# Fitting a nanobody to an HTH LytTR-type domain

The nanobody in this study covered a surface of an HTH LytTR-type domain-containing protein built mostly from β-strands, where aliphatic and aromatic side chains lay among charged ones. All structures and binding outcomes described here were computed, not measured.

Target sequence: MRTVLKATCGKHSKEISVSQITHFVAEDKYVIAYYPDGVLVLNETLKALEAELADEFIRAHRKALVRRSLISMFKTRPDDSQAGEVLLLGTENWIPVSRSHSAQIKSAMGA

Starting nanobody, numbered sequentially rather than by an antibody scheme: QVQLVESGGGMVQPGGSLRLSCAASGFTSGILEMSWVRRAPGKGPEWVSTISKSGFMISYADSVKGRFTISRDNAKNTLYLQMNSLKPEDTALYYCTALVVVLIGGFLEAVDYWGQGTQVTVSS

Modelled complex:
């Protein structure tokens, strides 16, 4: 499995260790990999990243993968008990969790 | 020419409300995230709130949660901050920032742009 993420254009690359990535978010035509000191802009899909990095990351939303070990709290929506948000430990980010992904997120927290 | 122009600042009494706007122009690629950052007299910058392009990610500093609401209009490339229940400690110069993907030296980079700021003063 990949231990480093690279953003390449032509012969050049920018890279960050996968261990530093807290979450991935699809925005516009890009996937943004977040780490404490910044972001890495990728031309990869969440589907491909999910498949490759399944040991470390789990799908929270069609637009988001989150690091399994950083999932610390789950908060349900007041208007939908099957949807919610998760807090990633060491960040100020609450990541939306879709109805279809809530069960697997809750299971990952209990495991 | 890339520009972020804030407006809507002013003087207001405690408990009052203001709505800040930030018009973005000249960006050839999409703006991924927009934020409000404030700088109070004699203090360093303090992050206030961030919203992603789709509105998928919205976050607030604890000091403003429940009182401030961030939003954006992607068709107008405009960011807003609705500030309610204003307190004297909210007095600051409020900056709009934008996180944009650019191509630098063959790399896709995320770059922050900053506006000039709009002054908010809360006093009786």
């Amino acid at each position: 499995m990949r231990t480093v993420l690279k953003a390449t254009c032509g012969k050049h690359s920018k890279e960050i260790s996968v261990s530093q990535i807290t979450h991935f978010v699809a925005e516009d035509k890009y996937v943004i990999a977040y780490y404490p000191d910044g972001v890495l802009v990728l031309n990869e899909t969440l589907k491909a990243l999910e498949a490759e990095l399944a040991d470390e990351f789990i799908r929270a939303h069609r637009k988001a993968l989150v690091r399994r070990s950083l999932i610390s709290m789950f908060k349900t929506r007041p208007d939908d008990s099957q949807a919610g948000e998760v807090l990633l430990l060491g960040t100020e980010n609450w990541i939306p969790v879709s109805r279809s992904h809530s069960a697997q997120i809750k299971s990952a927290m209990g495991a | 020419q890339v520009q972020l122009v804030e407006s809507g600042g002013g003087m207001v009494q405690p408990g009052g409300s203001l709505r800040l706007s930030c018009a973005a122009s000249g960006f050839t690629s999409g703006i991924l995230e927009m934020s409000w950052v404030r700088r109070a007299p004699g203090k360093g910058p303090e992050w206030v709130s961030t919203i992603s392009k789709s509105g998928f990610m919205i976050s607030y500093a604890d000091s403003v949660k429940g009182r401030f609401t961030i939003s954006r209009d992607n068709a107008k490339n405009t960011l807003y901050l609705q500030m309610n229940s204003l307190k004297p400690e909210d007095t600051a110069l409020y900056y709009c920032t934008a996180l944009v993907v650019v191509l630098i030296g063959g790399f896709l980079e995320a770059v922050d742009y900053w506006g000039q700021g709009t002054q908010v003063t809360v006093s009786s």

Of the binder's three recognition loops, CDR1 rested Leu32 against target Ile32 and hydrogen-bonded through Glu33 to target Tyr34. In CDR2, Ser52, Lys53 and Ser54 met the target's charged Glu27, Asp28 and Lys63, while binder Phe56 and Met57 lay over target Val25 and Ile95. CDR3 placed Val101 and Leu108 against target Tyr30 and Val41.

Each design was compared with the parent sequence, meaning the best one found up to that point.

## 1. G30R

Relative to the parent sequence, G30R seemed to leave predicted complex formation about unchanged. Gly30 in CDR1 had only grazed target Asp28. Although arginine offered a complementary charge, it found no lasting partner, and the substitution was dropped.

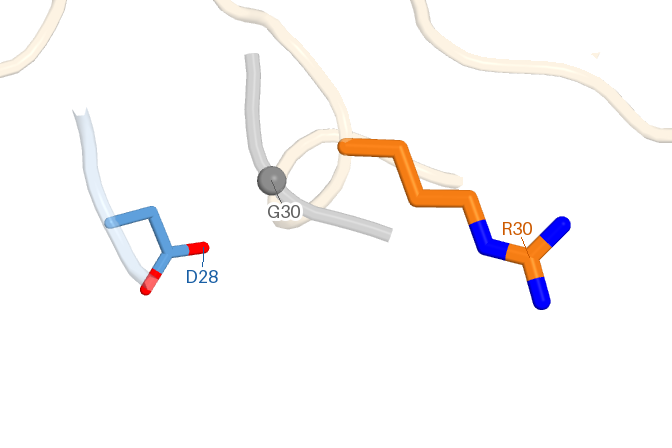
G30R near target Asp28, with the old residue in gray, the new in orange and the target in blue. Here and below, any dashes link polar atoms that lie close in one sampled model; the description keeps to bonds found in a majority of the models.

## 2. F56N

When the binder carried F56N, its predicted affinity fell. The Phe56 ring had nestled among target Val25, His61, Lys63, Ala64, Ile95 and Pro96. The variant could not be placed reliably, but a small polar amide was probably a poor match for this largely nonpolar patch.

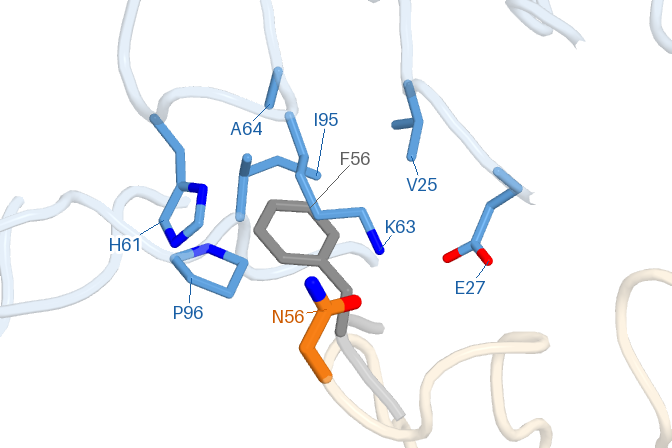
F56N laid onto the parent pose, with target residues including Val25, His61, Ile95 and Pro96.

## 3. S52R and A110G

For the design combining S52R and A110G, modelled binding was weaker than the parent's. Binder Ser52 had hydrogen-bonded to target Glu27, and Ala110 in CDR3 had brushed target Val39 and Val41. Arginine may have crowded its site, or glycine loosened the loop, but no dependable pose emerged and neither change was tested alone.

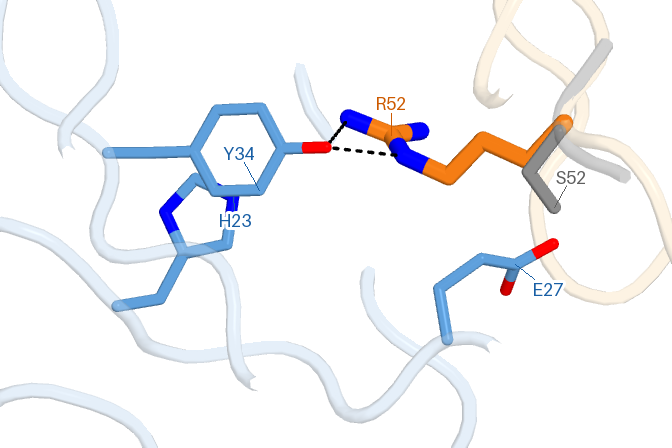
S52R with target His23, Glu27 and Tyr34.

## 4. F56L and V101M

Swapping in F56L and V101M gave a weaker predicted binder. Leucine kept position 56 hydrophobic but lacked the flat ring that had lain near target His61, while methionine lengthened a side chain already touching target Tyr30 and Val41. With the bound arrangement uncertain, either change of shape could have been responsible.

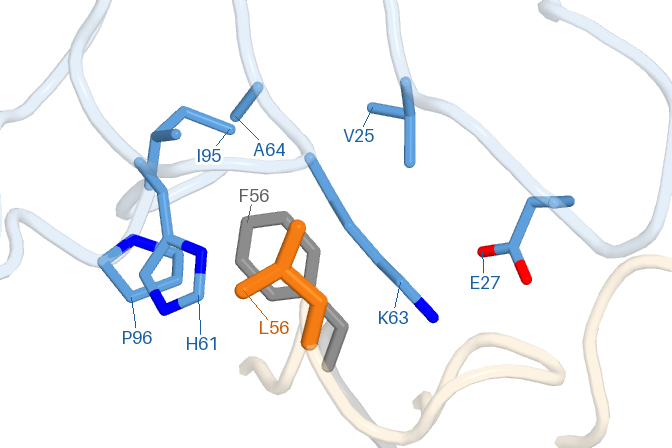
F56L among target residues including Val25, His61 and Pro96.

## 5. L103F

With L103F, recognition of the target was expected to continue much as before. Neither side chain at this CDR3 position kept hold of the target, so the added ring apparently had nothing to cover. Leucine stayed.

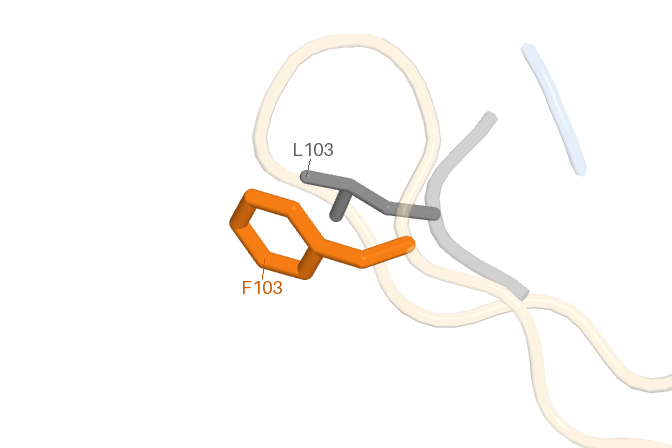
L103F with the old binder laid onto the new pose and no target residue near enough to draw.

## 6. K53E and F56Y

Compared with the parent sequence, K53E with F56Y was predicted to disfavor complex formation. Binder Lys53 had formed a salt bridge with target Asp28, which glutamate would tend to repel. Tyrosine added a hydroxyl to the ring at 56, possibly a costly group to bury. Both explanations remained guesses, since the substitutions came together and yielded no trustworthy pose.

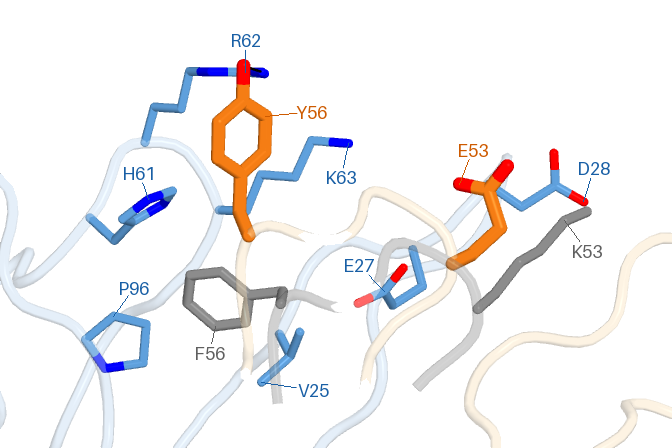
K53E and F56Y with target residues including Val25, Glu27, Asp28 and His61.

## 7. F107N

In a binder carrying F107N, computed affinity held roughly steady. Phe107 in CDR3 had skimmed target Cys9, whereas asparagine lay against target Thr8 and hydrogen-bonded to it. An exposed hydrogen bond often just replaces one to water, which might explain the lack of gain. The starting sequence remained the parent.

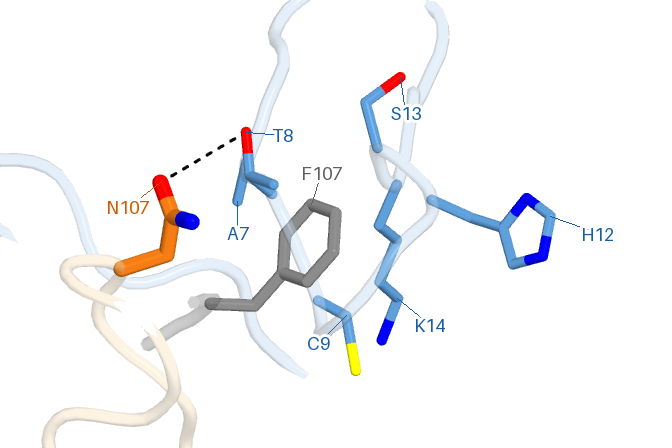
F107N beside target residues including Thr8 and Cys9.

## 8. L108I

The L108I variant was predicted to bind more strongly than the parent sequence. Residue 108 stayed against target Tyr30 but exchanged target Val41 for Asn43. Binder Val101 also left Val41, while binder Leu32 gained target Tyr30 and Val41, and binder Glu33 reached target Ile32. Moving a side-chain branch nearer the backbone may thus have let CDR1 settle closer. This design became the parent.

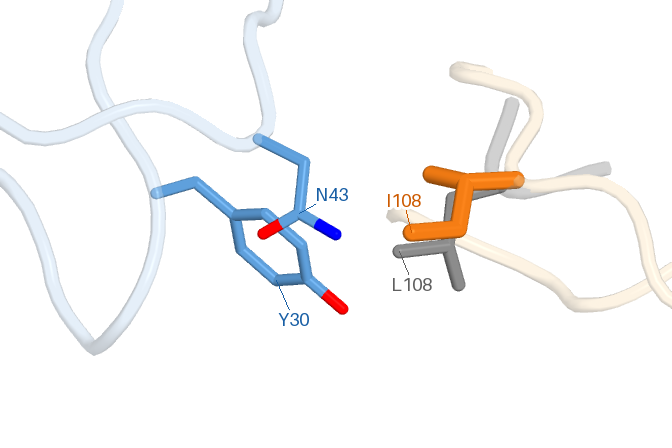
L108I with target Tyr30 and Asn43, the old binder laid onto the new pose.

## 9. F56S

Putting in F56S left a far weaker binder in the prediction. No credible placement was found, but serine could hardly have filled the space the ring occupied between target Val25, His61 and Pro96. As with asparagine, lost nonpolar packing was the likely cause.

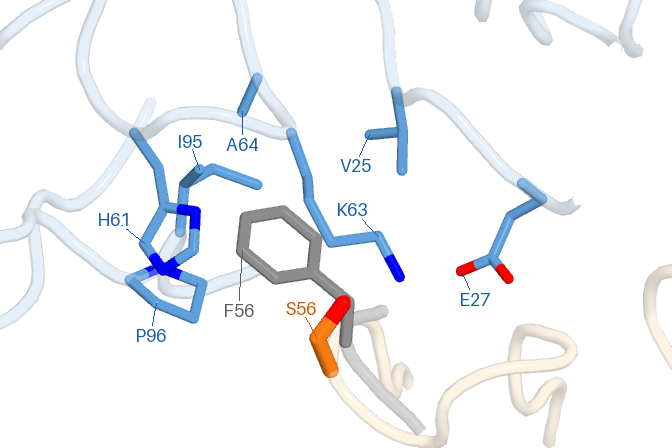
F56S laid onto the parent pose, with target residues including Val25, His61 and Pro96.

## 10. V101M

With V101M alone, modelled recognition deteriorated. Binder Val101 had leaned on target Tyr30, and the methionine variant had no well-defined pose. Compact valine perhaps fitted better than a long, flexible chain. The result also meant that the loss in design 4 could not be pinned on F56L.

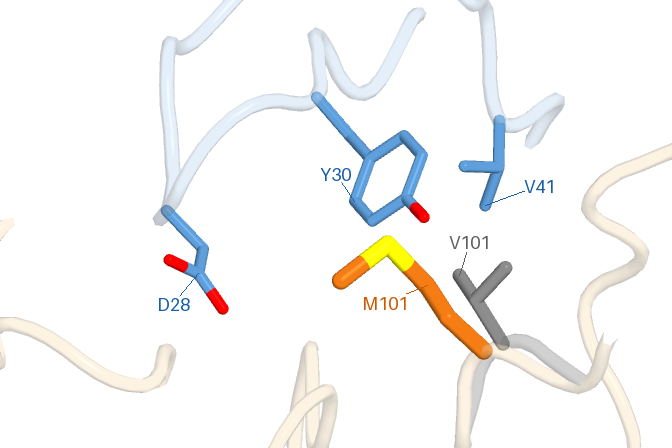
V101M laid onto the parent pose, with target Asp28, Tyr30 and Val41.

## 11. E33L and S52T

Relative to the parent sequence, E33L with S52T appeared to favor complex formation in the model. Binder Leu33 gave up glutamate's contact and hydrogen bond with target Tyr34 but stayed against target Ile32. Binder Thr52 preserved the hydrogen bond and packing with target Glu27, which binder Lys53 now touched too.

Leucine plausibly suited a hydrophobic neighbor better than a carboxylate had, and threonine may have held its hydroxyl more firmly. Their contributions could not be separated, and both were carried forward.

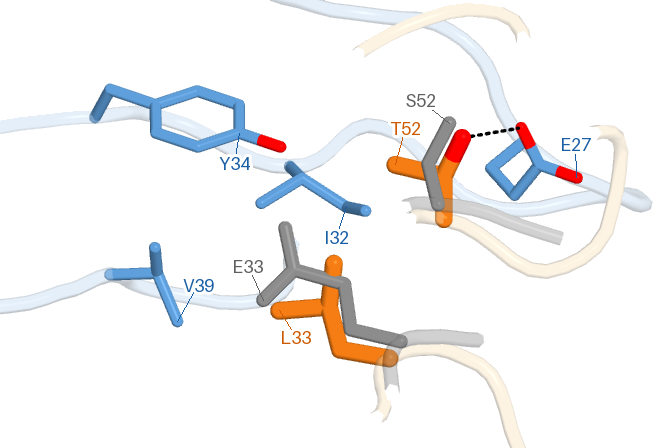
E33L and S52T with target Glu27, Ile32, Tyr34 and Val39.

## 12. V111Y

When the binder carried V111Y, its expected affinity scarcely moved. Neither residue at this CDR3 position engaged the target consistently. Contacts shifted elsewhere, with binder Met57 gaining target Tyr34 and binder Ala110 losing target Val41, for example, but the substitution was not kept.

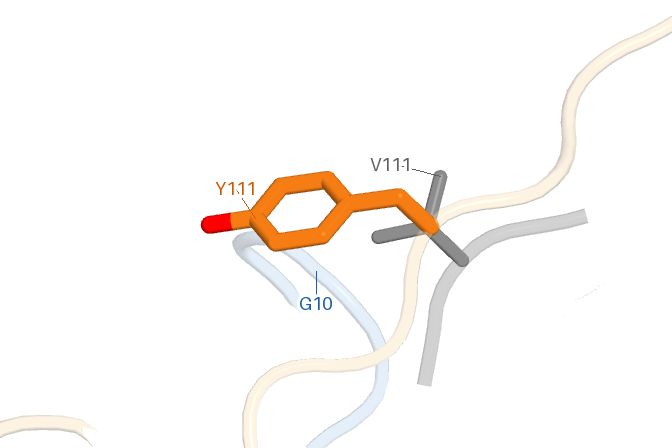
V111Y with target Gly10.

## 13. E109S

For the E109S variant, predicted binding was stronger than the parent's. Glu109 in CDR3 had merely rested against target Thr8 and Gly10, whereas serine hydrogen-bonded to the backbone of both. Its short hydroxyl side chain, able to donate as well as accept, probably suited a close approach to the main chain. E109S joined the parent sequence.

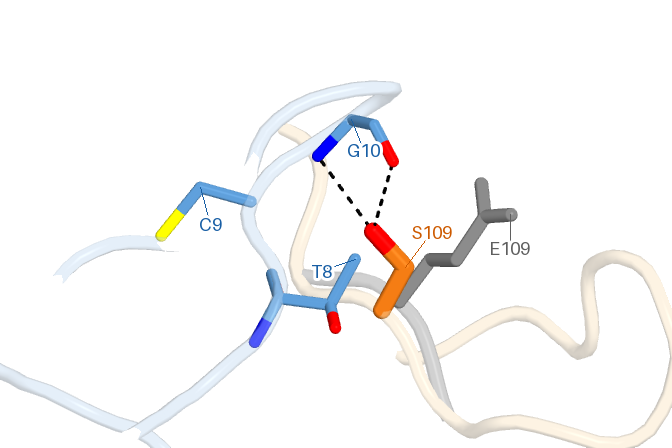
E109S with target Thr8, Cys9 and Gly10.

## 14. I58Y and I108F

Swapping in I58Y and I108F produced a far weaker predicted binder. Position 58 in CDR2 went from no stable contact to glancing ones with target Glu85 and Asn93. Binder Phe108 still met target Tyr30 and Asn43, but binder Leu33 lost target Ile32, and binder Ala110 lost its backbone hydrogen bond to target Thr8. The larger ring at 108 may have displaced these neighbors, although neither substitution was isolated.

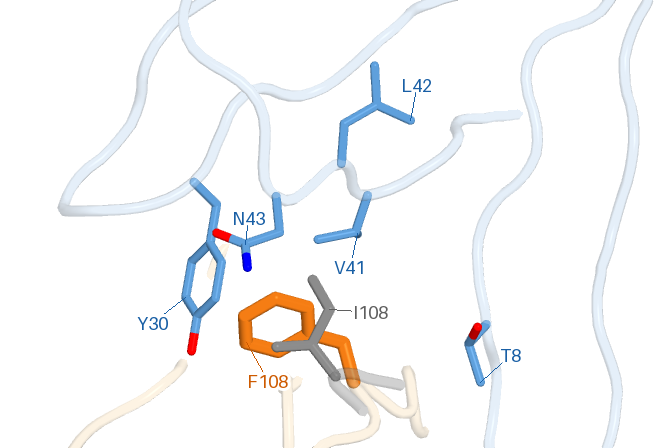
I108F with target Thr8, Tyr30, Val41, Leu42 and Asn43.

## 15. A110S

After A110S, computed recognition was essentially unaltered. Like alanine, serine touched target Val41 and made backbone-to-backbone hydrogen bonds with target Thr8 and Gly10. Those bonds did not involve the side chain, presumably leaving the hydroxyl little to add. Alanine was retained.

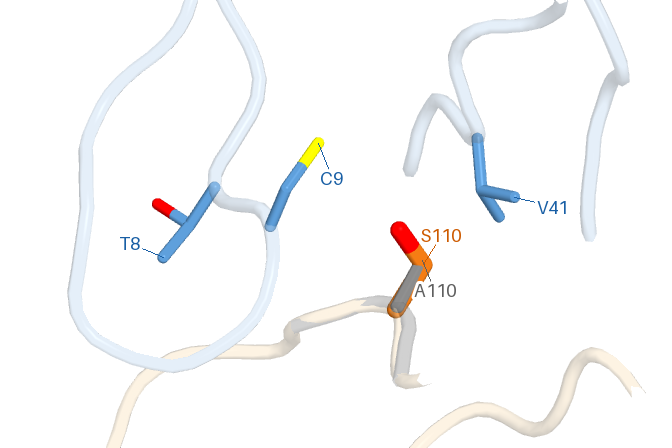
A110S with target Thr8, Cys9 and Val41.

## 16. L32I and A110S

Against the parent sequence, L32I with A110S seemed to make little difference to predicted complex formation. The binder's new isoleucine kept target Glu27, Ile32 and Val41 and added Tyr30, while binder Ser110 behaved as before. Binder Ile108 gained target Val41, but binder Leu33 lost target Val39. Packing appeared redistributed more than improved, and the parent stood.

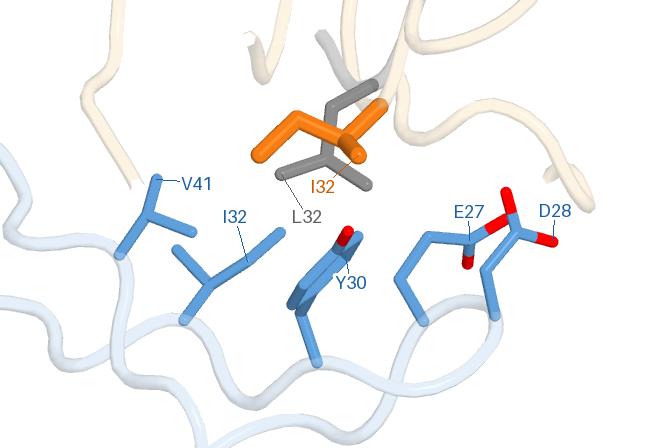
Binder L32I with target Glu27, Asp28, Tyr30, Ile32 and Val41.

## 17. S54D

With S54D in the binder, predicted affinity dropped. Ser54 had hydrogen-bonded to both target Glu27 and Lys63. Aspartate formed a salt bridge with the lysine but brought negative charge close to the glutamate, a cost that probably outweighed the gain. Serine stayed.

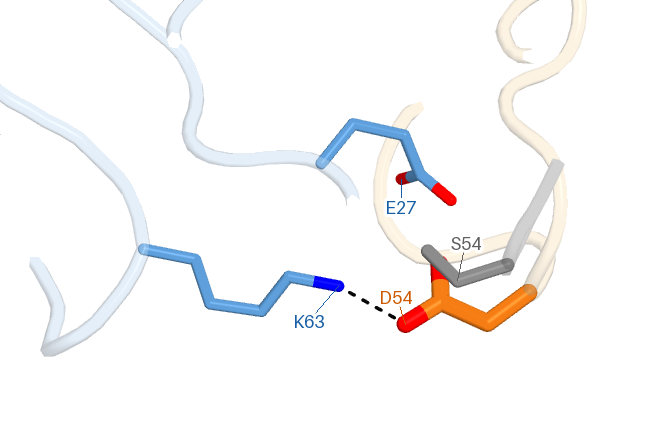
S54D with target Glu27 and Lys63.

## The resulting nanobody

The best sequence was design 13, carrying E33L, S52T, L108I and E109S. It was predicted to bind far better than the starting nanobody, with moderate confidence in the modelled interface.

Final sequence: QVQLVESGGGMVQPGGSLRLSCAASGFTSGILLMSWVRRAPGKGPEWVSTITKSGFMISYADSVKGRFTISRDNAKNTLYLQMNSLKPEDTALYYCTALVVVLIGGFISAVDYWGQGTQVTVSS

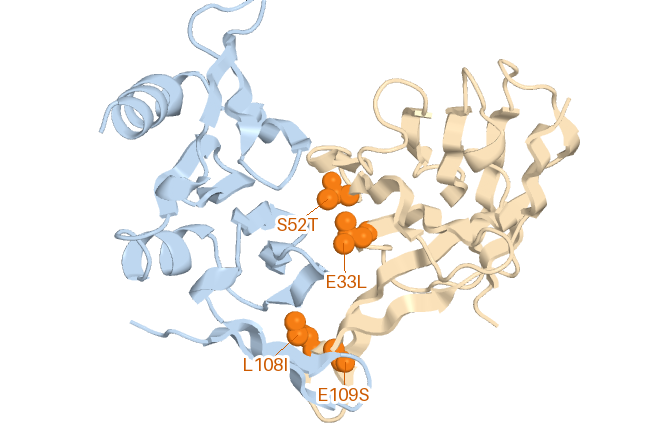
The final complex, with the target pale blue, the binder pale orange and the side chains changed from the start as orange spheres.

## What this target wanted from a binder

In CDR2, the predictions favored phenylalanine at 56, against the patch around target Val25, His61 and Pro96. They also favored small, neutral hydroxyl residues at 52 and 54 beside target Glu27, with binder Lys53 paired to target Asp28.

Across target Tyr30, Ile32 and Val41, branched aliphatic side chains fared best: leucine or isoleucine at binder position 32, valine at 101, isoleucine at 108 and leucine at 33, the last introduced only alongside S52T. Serine at 109 and the main chain at 110 secured the target backbone at Thr8 and Gly10. Framework Lys65 also formed a salt bridge with target Glu92, though its value went untested.

The predictions argued against replacing Phe56, putting methionine at 101 or placing an acid at 54. Less directly, paired substitutions cautioned against charge reversal at 53 and extra bulk at 52, 58 or 108. Larger side chains at 30, 103 and 111, which found no steady partner on the target, offered no predicted benefit.